Engineer: The target is a bacterial clan AA aspartic protease of the AF_0612 family, or possibly one domain of it. Its sequence is: MGFVYAMTEVTNVAGDGGCYRASFLVDTGAIDTVIPANELDTIGVARKNKRSYELADGSHVSYDAGYALVRIGGEEVAANVIFGENDTEPLLGVTALESAGFVVDPVNRVLKKVVMPLK

Our 90-residue minibinder starts as: DDDRERLLDRLLRRILRRFPRRLFRRLRNEEDITFFDGDFVVDIEPNGDRYTFSLYLLDDDGDYRPIASGDFYVPRRRDDDDDFRIRVDR

A model of the two together, with the target as the first chain:
Amino acid sequence: MGFVYAMTEVTNVAGDGGCYRASFLVDTGAIDTVIPANELDTIGVARKNKRSYELADGSHVSYDAGYALVRIGGEEVAANVIFGENDTEPLLGVTALESAGFVVDPVNRVLKKVVMPLK
Amino acid sequence: DDDRERLLDRLLRRILRRFPRRLFRRLRNEEDITFFDGDFVVDIEPNGDRYTFSLYLLDDDGDYRPIASGDFYVPRRRDDDDDFRIRVDR
């Protein structure tokens, strides 16, 4: 079994709170990007709403959510980020990846960067 | 040649230094890792008591071009000096 990681930088949308830089686990089963809440608090990301998720055992969990700038390679995108547990492994969700121009190859479990035509 | 090998060794060491401790635990559990850092991609696979790597560079067409391969060592226990003993294939 193989794991995919990407060096990722996260800043608040105002650009005034510093940078969280870490190896994020790329999780094709996750829609949203999940970051330790203490790291998001440290860089000044605001909690704007809540998101609820169904766990594998059918139970539910709710997390605070906000918006941050996420940089993958040379691409920076605004993304919804989830305030995860402080000891969680940061996860890079599919929406942030695709917004940054990466296509997940599910067969080979790799990221492919695609230069999209404008039209 | 020696300049290319020295440059690739330095690049790989920079990439490996960014790995958190839990990522090295996955390697020690004989799990494959693909790591993206900017335009570089490193595929890492366990091979006996060492790890093989394949280094790729993302080109302008969005394809990953192979640029190097080799192997390195991650000691079972952390020492004060994390010597990966990198070897780059010719």

Where does it sit?

Analyst: Along the target's N-terminal strand, pairing with it through binder residues 32 to 36. The binder's second helix lies beside target F3, Y5 and E89. All structures and outcomes here are computational predictions, not measurements. Each mutant is compared with the template, the best design so far.

Engineer: Do R to K at position 22 and F to G at position 36 leave affinity intact?

Analyst: No, predicted affinity drops sharply, and the mutant has no reliable placement. In the template, binder R22 forms a salt bridge with target E89, and binder F36 rests against target V4, A6, V110 and L111. Glycine removes that hydrophobic side chain and may loosen the strand, but neither mutation is isolated.

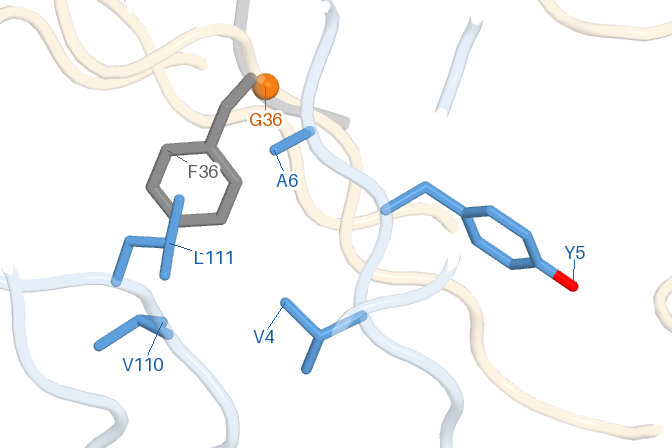
F to G at binder position 36 near target V4, A6, V110 and L111, with the old side chain gray, the new orange and target residues blue. These views use one predicted model apiece and draw its polar contacts as dashes; some don't hold up in repeat predictions, and the text doesn't count them.

Engineer: After F to L at position 36, does it bind more or less avidly?

Analyst: More avidly, the prediction says, so this becomes the template. Leucine keeps the backbone hydrogen bonds to target Y5 and M7 and still meets A6 and L111, while trading V4 and V110 for F102. It may fit this hydrophobic patch better than a rigid ring, although binder Y64 loses its hydrogen bond to target L111.

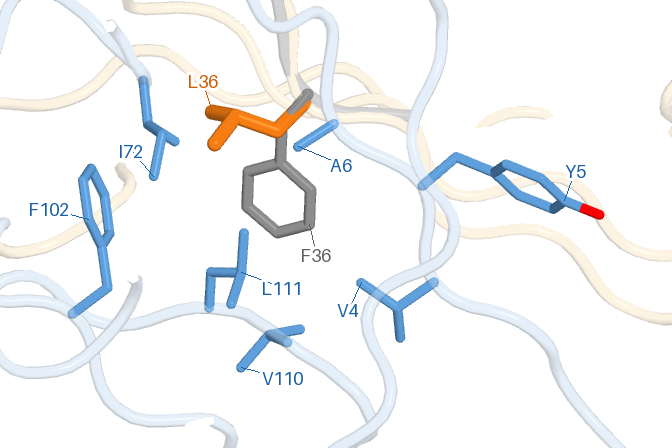
F to L at position 36, with target A6, F102 and L111.

Engineer: Is E to V at position 31 a stronger binder or a weaker one?

Analyst: A weaker one, as modelled. This loop residue keeps target F3 and adds G2, but binder P20 leaves target S23 and binder R26 stops leaning on target Y5. Valine may shift the neighboring helix.

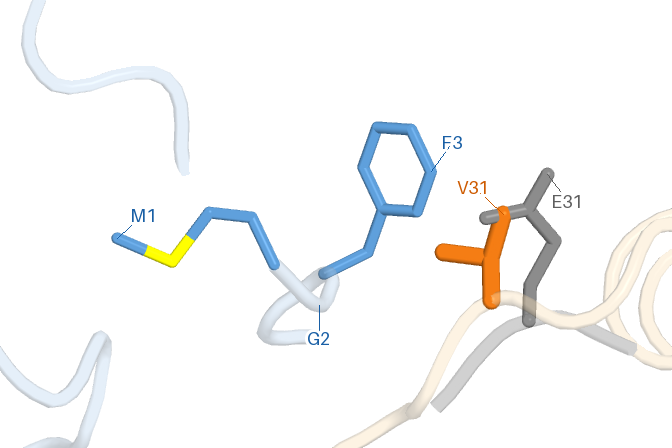
E to V at position 31, with target M1, G2 and F3.

Engineer: Rate I to R at position 33 with F to L at position 35: helps, hurts or neutral?

Analyst: It hurts predicted binding badly, leaving no dependable arrangement. Both original residues lie on the pairing strand against target Y5, and binder F35 also covers target M7. A new charge or a lost ring could each spoil that nonpolar face.

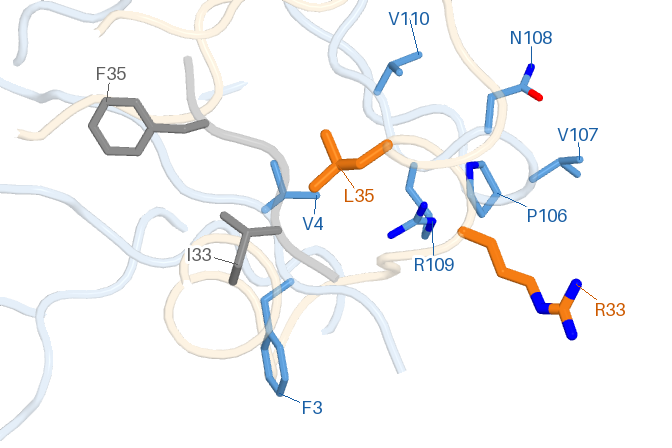
I to R at position 33 and F to L at position 35, laid onto the template's pose near target F3, V4 and V110.

Engineer: Does G to D at position 62 sacrifice binding strength?

Analyst: No, computed strength is preserved, and the template stays. In the binder's fourth strand, glycine makes a backbone hydrogen bond with target K113. Aspartate instead touches K113 and V114 and bonds to the V114 backbone, apparently an even trade.

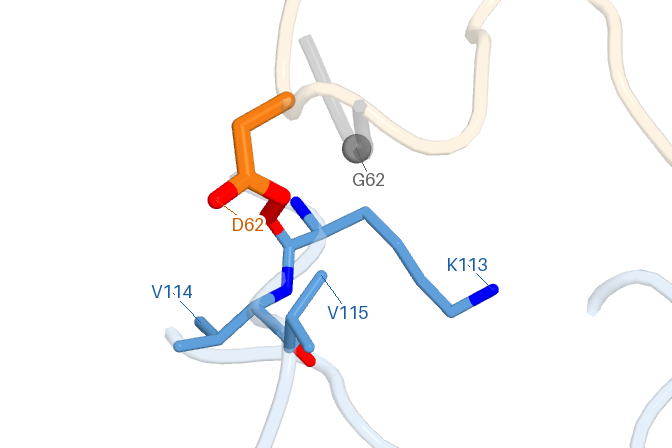
G to D at position 62, with target K113, V114 and V115.

Engineer: Do R to Q at position 22 and L to K at position 36 leave affinity intact?

Analyst: No, expected affinity collapses, with no trustworthy binding mode. Glutamine cannot reproduce binder R22's salt bridge to target E89, and lysine puts a charge where leucine meets target A6, F102 and L111. Either could be responsible.

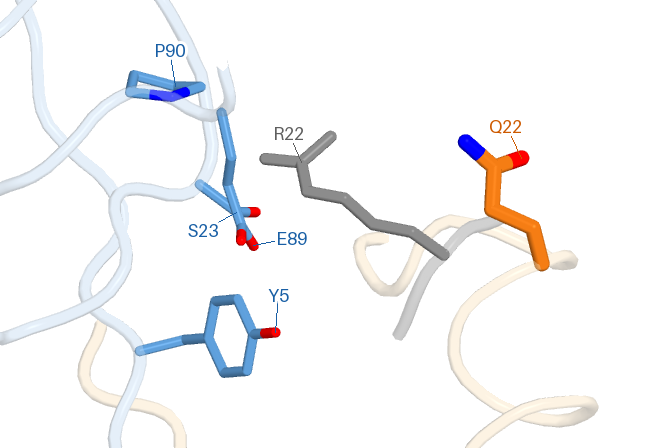
R to Q at position 22, laid onto the template's pose near target S23 and E89.

Engineer: After E to D at position 31, is binding more or less avid?

Analyst: Less avid, by prediction. Glutamate rests on target F3, whereas the shorter aspartate only grazes M1 and F3. Binder F19, L27 and Y64 gain contacts, but the salt bridge to target E89 goes, as do binder P20's contact with target S23 and binder R26's with target F3. Those losses may outweigh the gains.

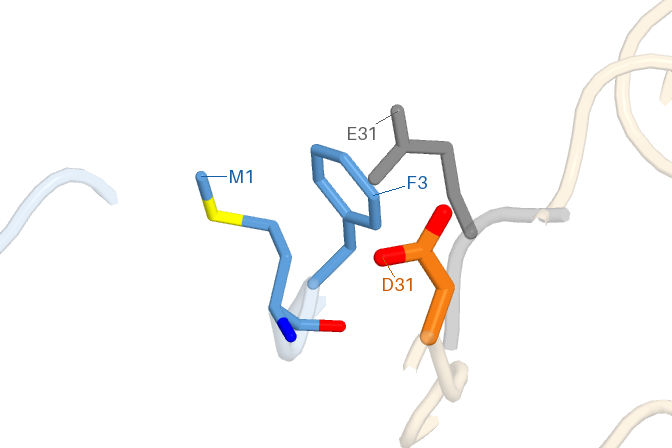
E to D at position 31, with target M1 and F3.

Engineer: With F to Y at position 35 and L to V at position 36, is the mutant stronger or weaker?

Analyst: Neither; it is predicted to bind equivalently, so the template stands. Tyrosine keeps a ring on target Y5 and M7 and adds a hydrogen bond to S23. The smaller valine retains strand pairing and target A6 but no longer reaches F102 or L111. A gain may be offsetting a loss.

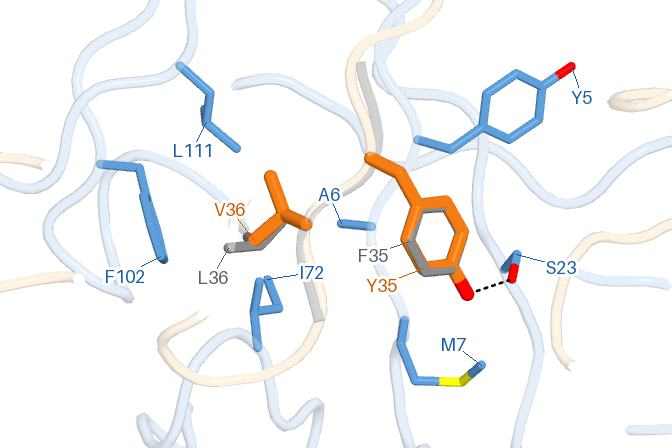
F to Y at position 35 and L to V at position 36, with target Y5, A6, M7, S23, F102 and L111.

Engineer: How do you rate G to E at position 38?

Analyst: Neutral in the prediction, and not carried forward. The loop glycine just brushes target G73, while glutamate forms a salt bridge with target R71. At the interface's edge, water may compete with such a pair.

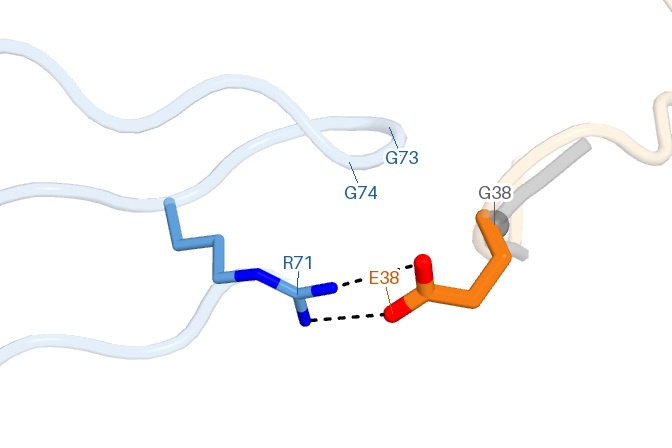
G to E at position 38, with target R71, G73 and G74.

Engineer: Does F to Q at position 35 sacrifice strength?

Analyst: Yes, a great deal of modelled strength, and the complex has no settled geometry. A polar amide replaces the ring covering target Y5 and M7. Considering the leucine and tyrosine mutants too, I infer that this position prefers an aromatic.

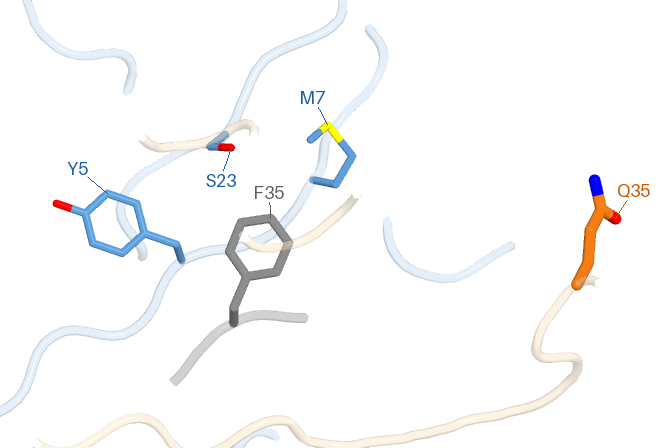
F to Q at position 35, laid onto the template's pose near target Y5, M7 and S23.

Engineer: Does L to A at position 23 leave affinity intact?

Analyst: Predicted affinity actually increases, making this the template. Alanine, in the second helix, still touches target Y5, and its small size may let neighbors settle closer. Binder P20 now reaches target Y5 too, while binder R18 and Y64 gain hydrogen bonds to target S23 and L111, respectively.

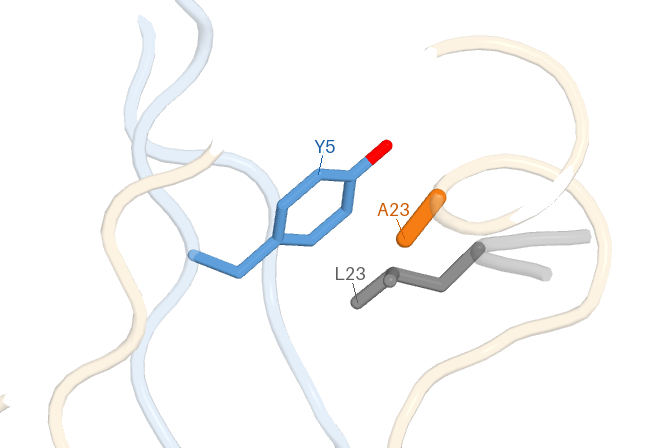
L to A at position 23, with target Y5.

Engineer: After F to M at position 19 and T to S at position 34, is binding more or less avid?

Analyst: More avid, as computed, and both enter the template. Loop residue 19 goes from no stable contact to skimming target S23. Serine keeps the pairing with target F3 and Y5 and the contact with V110, but gives up V4 and a hydrogen bond to the R109 backbone. Binder F35 leaves target S23, while binder D32 gains a backbone bond to target M1. That longer pairing may help, though neither mutation can be credited alone.

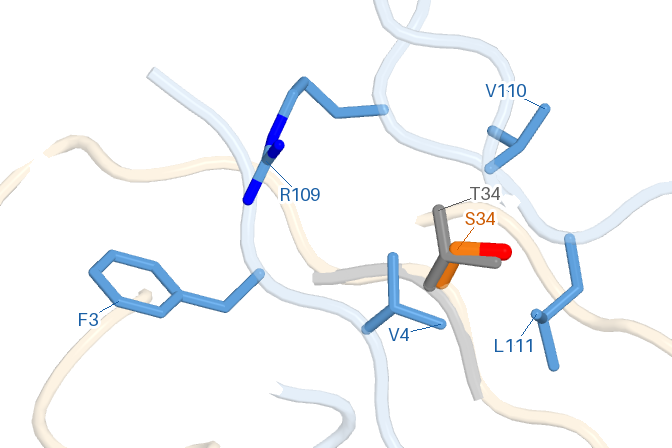
T to S at position 34, with target F3, V4, R109 and V110.

Engineer: On this template, is G to E at position 38 stronger or weaker?

Analyst: Neither; predicted binding is equivalent. Glutamate again exchanges a glancing contact with target G73 for a salt bridge to R71, without evident benefit. Glycine stays.

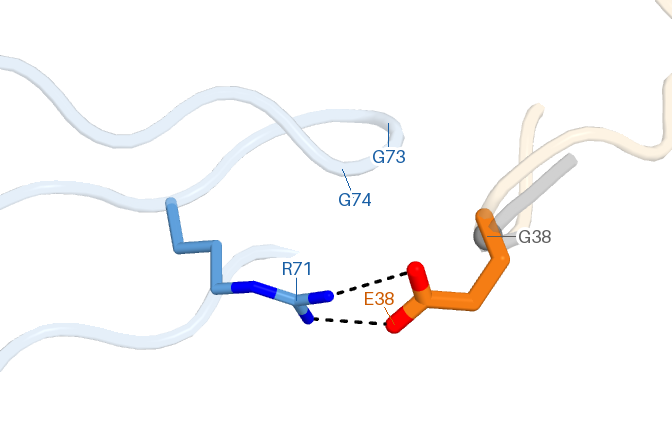
G to E at position 38, with target R71, G73 and G74.

Engineer: Rate D to Q at position 37.

Analyst: It hurts predicted binding. Both side chains touch target M7 from the end of the pairing strand, so contacts don't explain it. Negative charge near target R21 may be useful.

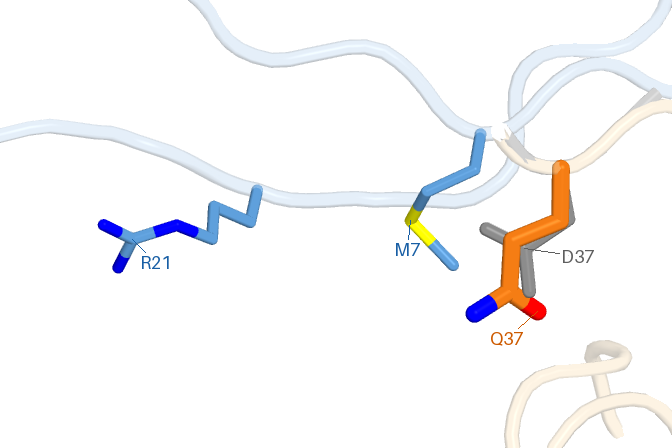
D to Q at position 37, with target M7 and R21.

Engineer: Does E to P at position 31 sacrifice strength?

Analyst: Yes, expected strength falls steeply. Proline meets target M1 and G2, leaving F3 to binder E30. Binder D32 loses its backbone bond to target M1, and binder R26 and L58 lose contact with target Y5 and F102, respectively. Proline's rigid backbone probably distorts the entry into the strand.

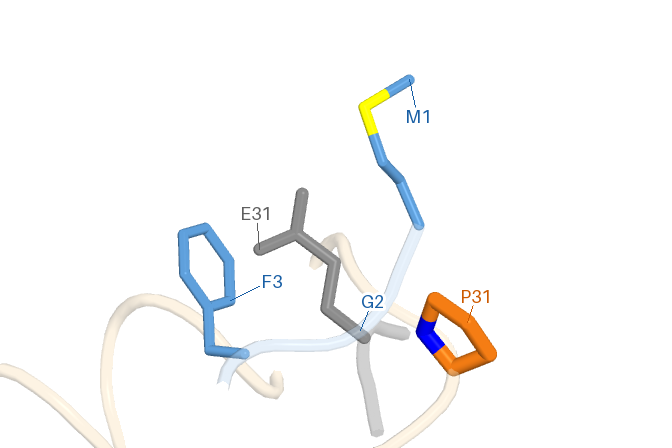
E to P at position 31, with target M1, G2 and F3.

Engineer: Does E to D at position 31 leave this template's affinity intact?

Analyst: Predicted affinity increases, and the mutation is kept. Aspartate now sits firmly against target M1 as well as F3, although binder L58 and Y64 lose side-chain contact with target F102 and L111, respectively. The same mutation hurt earlier, so the intervening changes at 19, 23 and 34 presumably alter how this loop sits.

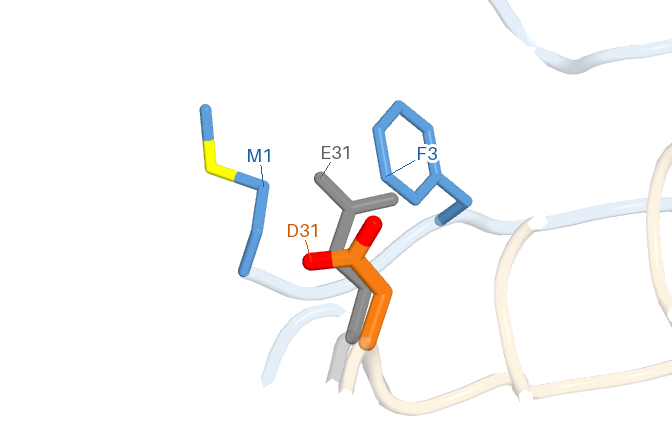
E to D at position 31, with target M1 and F3.

Engineer: Which design is best overall?

Analyst: That last mutant, carrying M19, A23, D31, S34 and L36. It has a confidently modelled interface and is predicted to bind far better than the start: DDDRERLLDRLLRRILRRMPRRAFRRLRNEDDISFLDGDFVVDIEPNGDRYTFSLYLLDDDGDYRPIASGDFYVPRRRDDDDDFRIRVDR

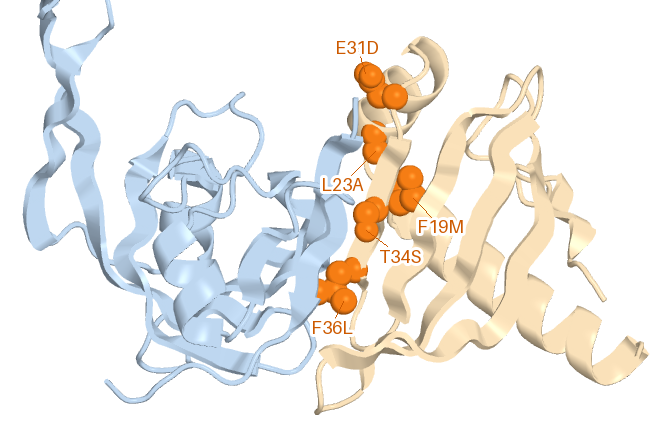
The whole final complex, with the target pale blue, the binder pale orange and side chains that differ from the start as orange spheres.

Engineer: What does this target want from a binder?

Analyst: The predictions favor a strand, binder residues 32 to 36, paired with the backbone of target M1, F3, Y5 and M7. On the binder, they favor an aromatic at 35 over target Y5 and M7, leucine at 36 against target A6, F102 and L111, and a small residue at 23 beside target Y5. Aspartate suits 37, and an acidic residue suits 31, its best length depending on the surroundings. M19 and S34 are supported only as a pair.

They disfavor valine or proline at 31 and glutamine at 35 or 37. Glycine or lysine at 36, arginine at 33, leucine at 35 and replacements for binder R22 look risky, though each appears only alongside another mutation. Added acids at 38 or 62 bring no predicted gain.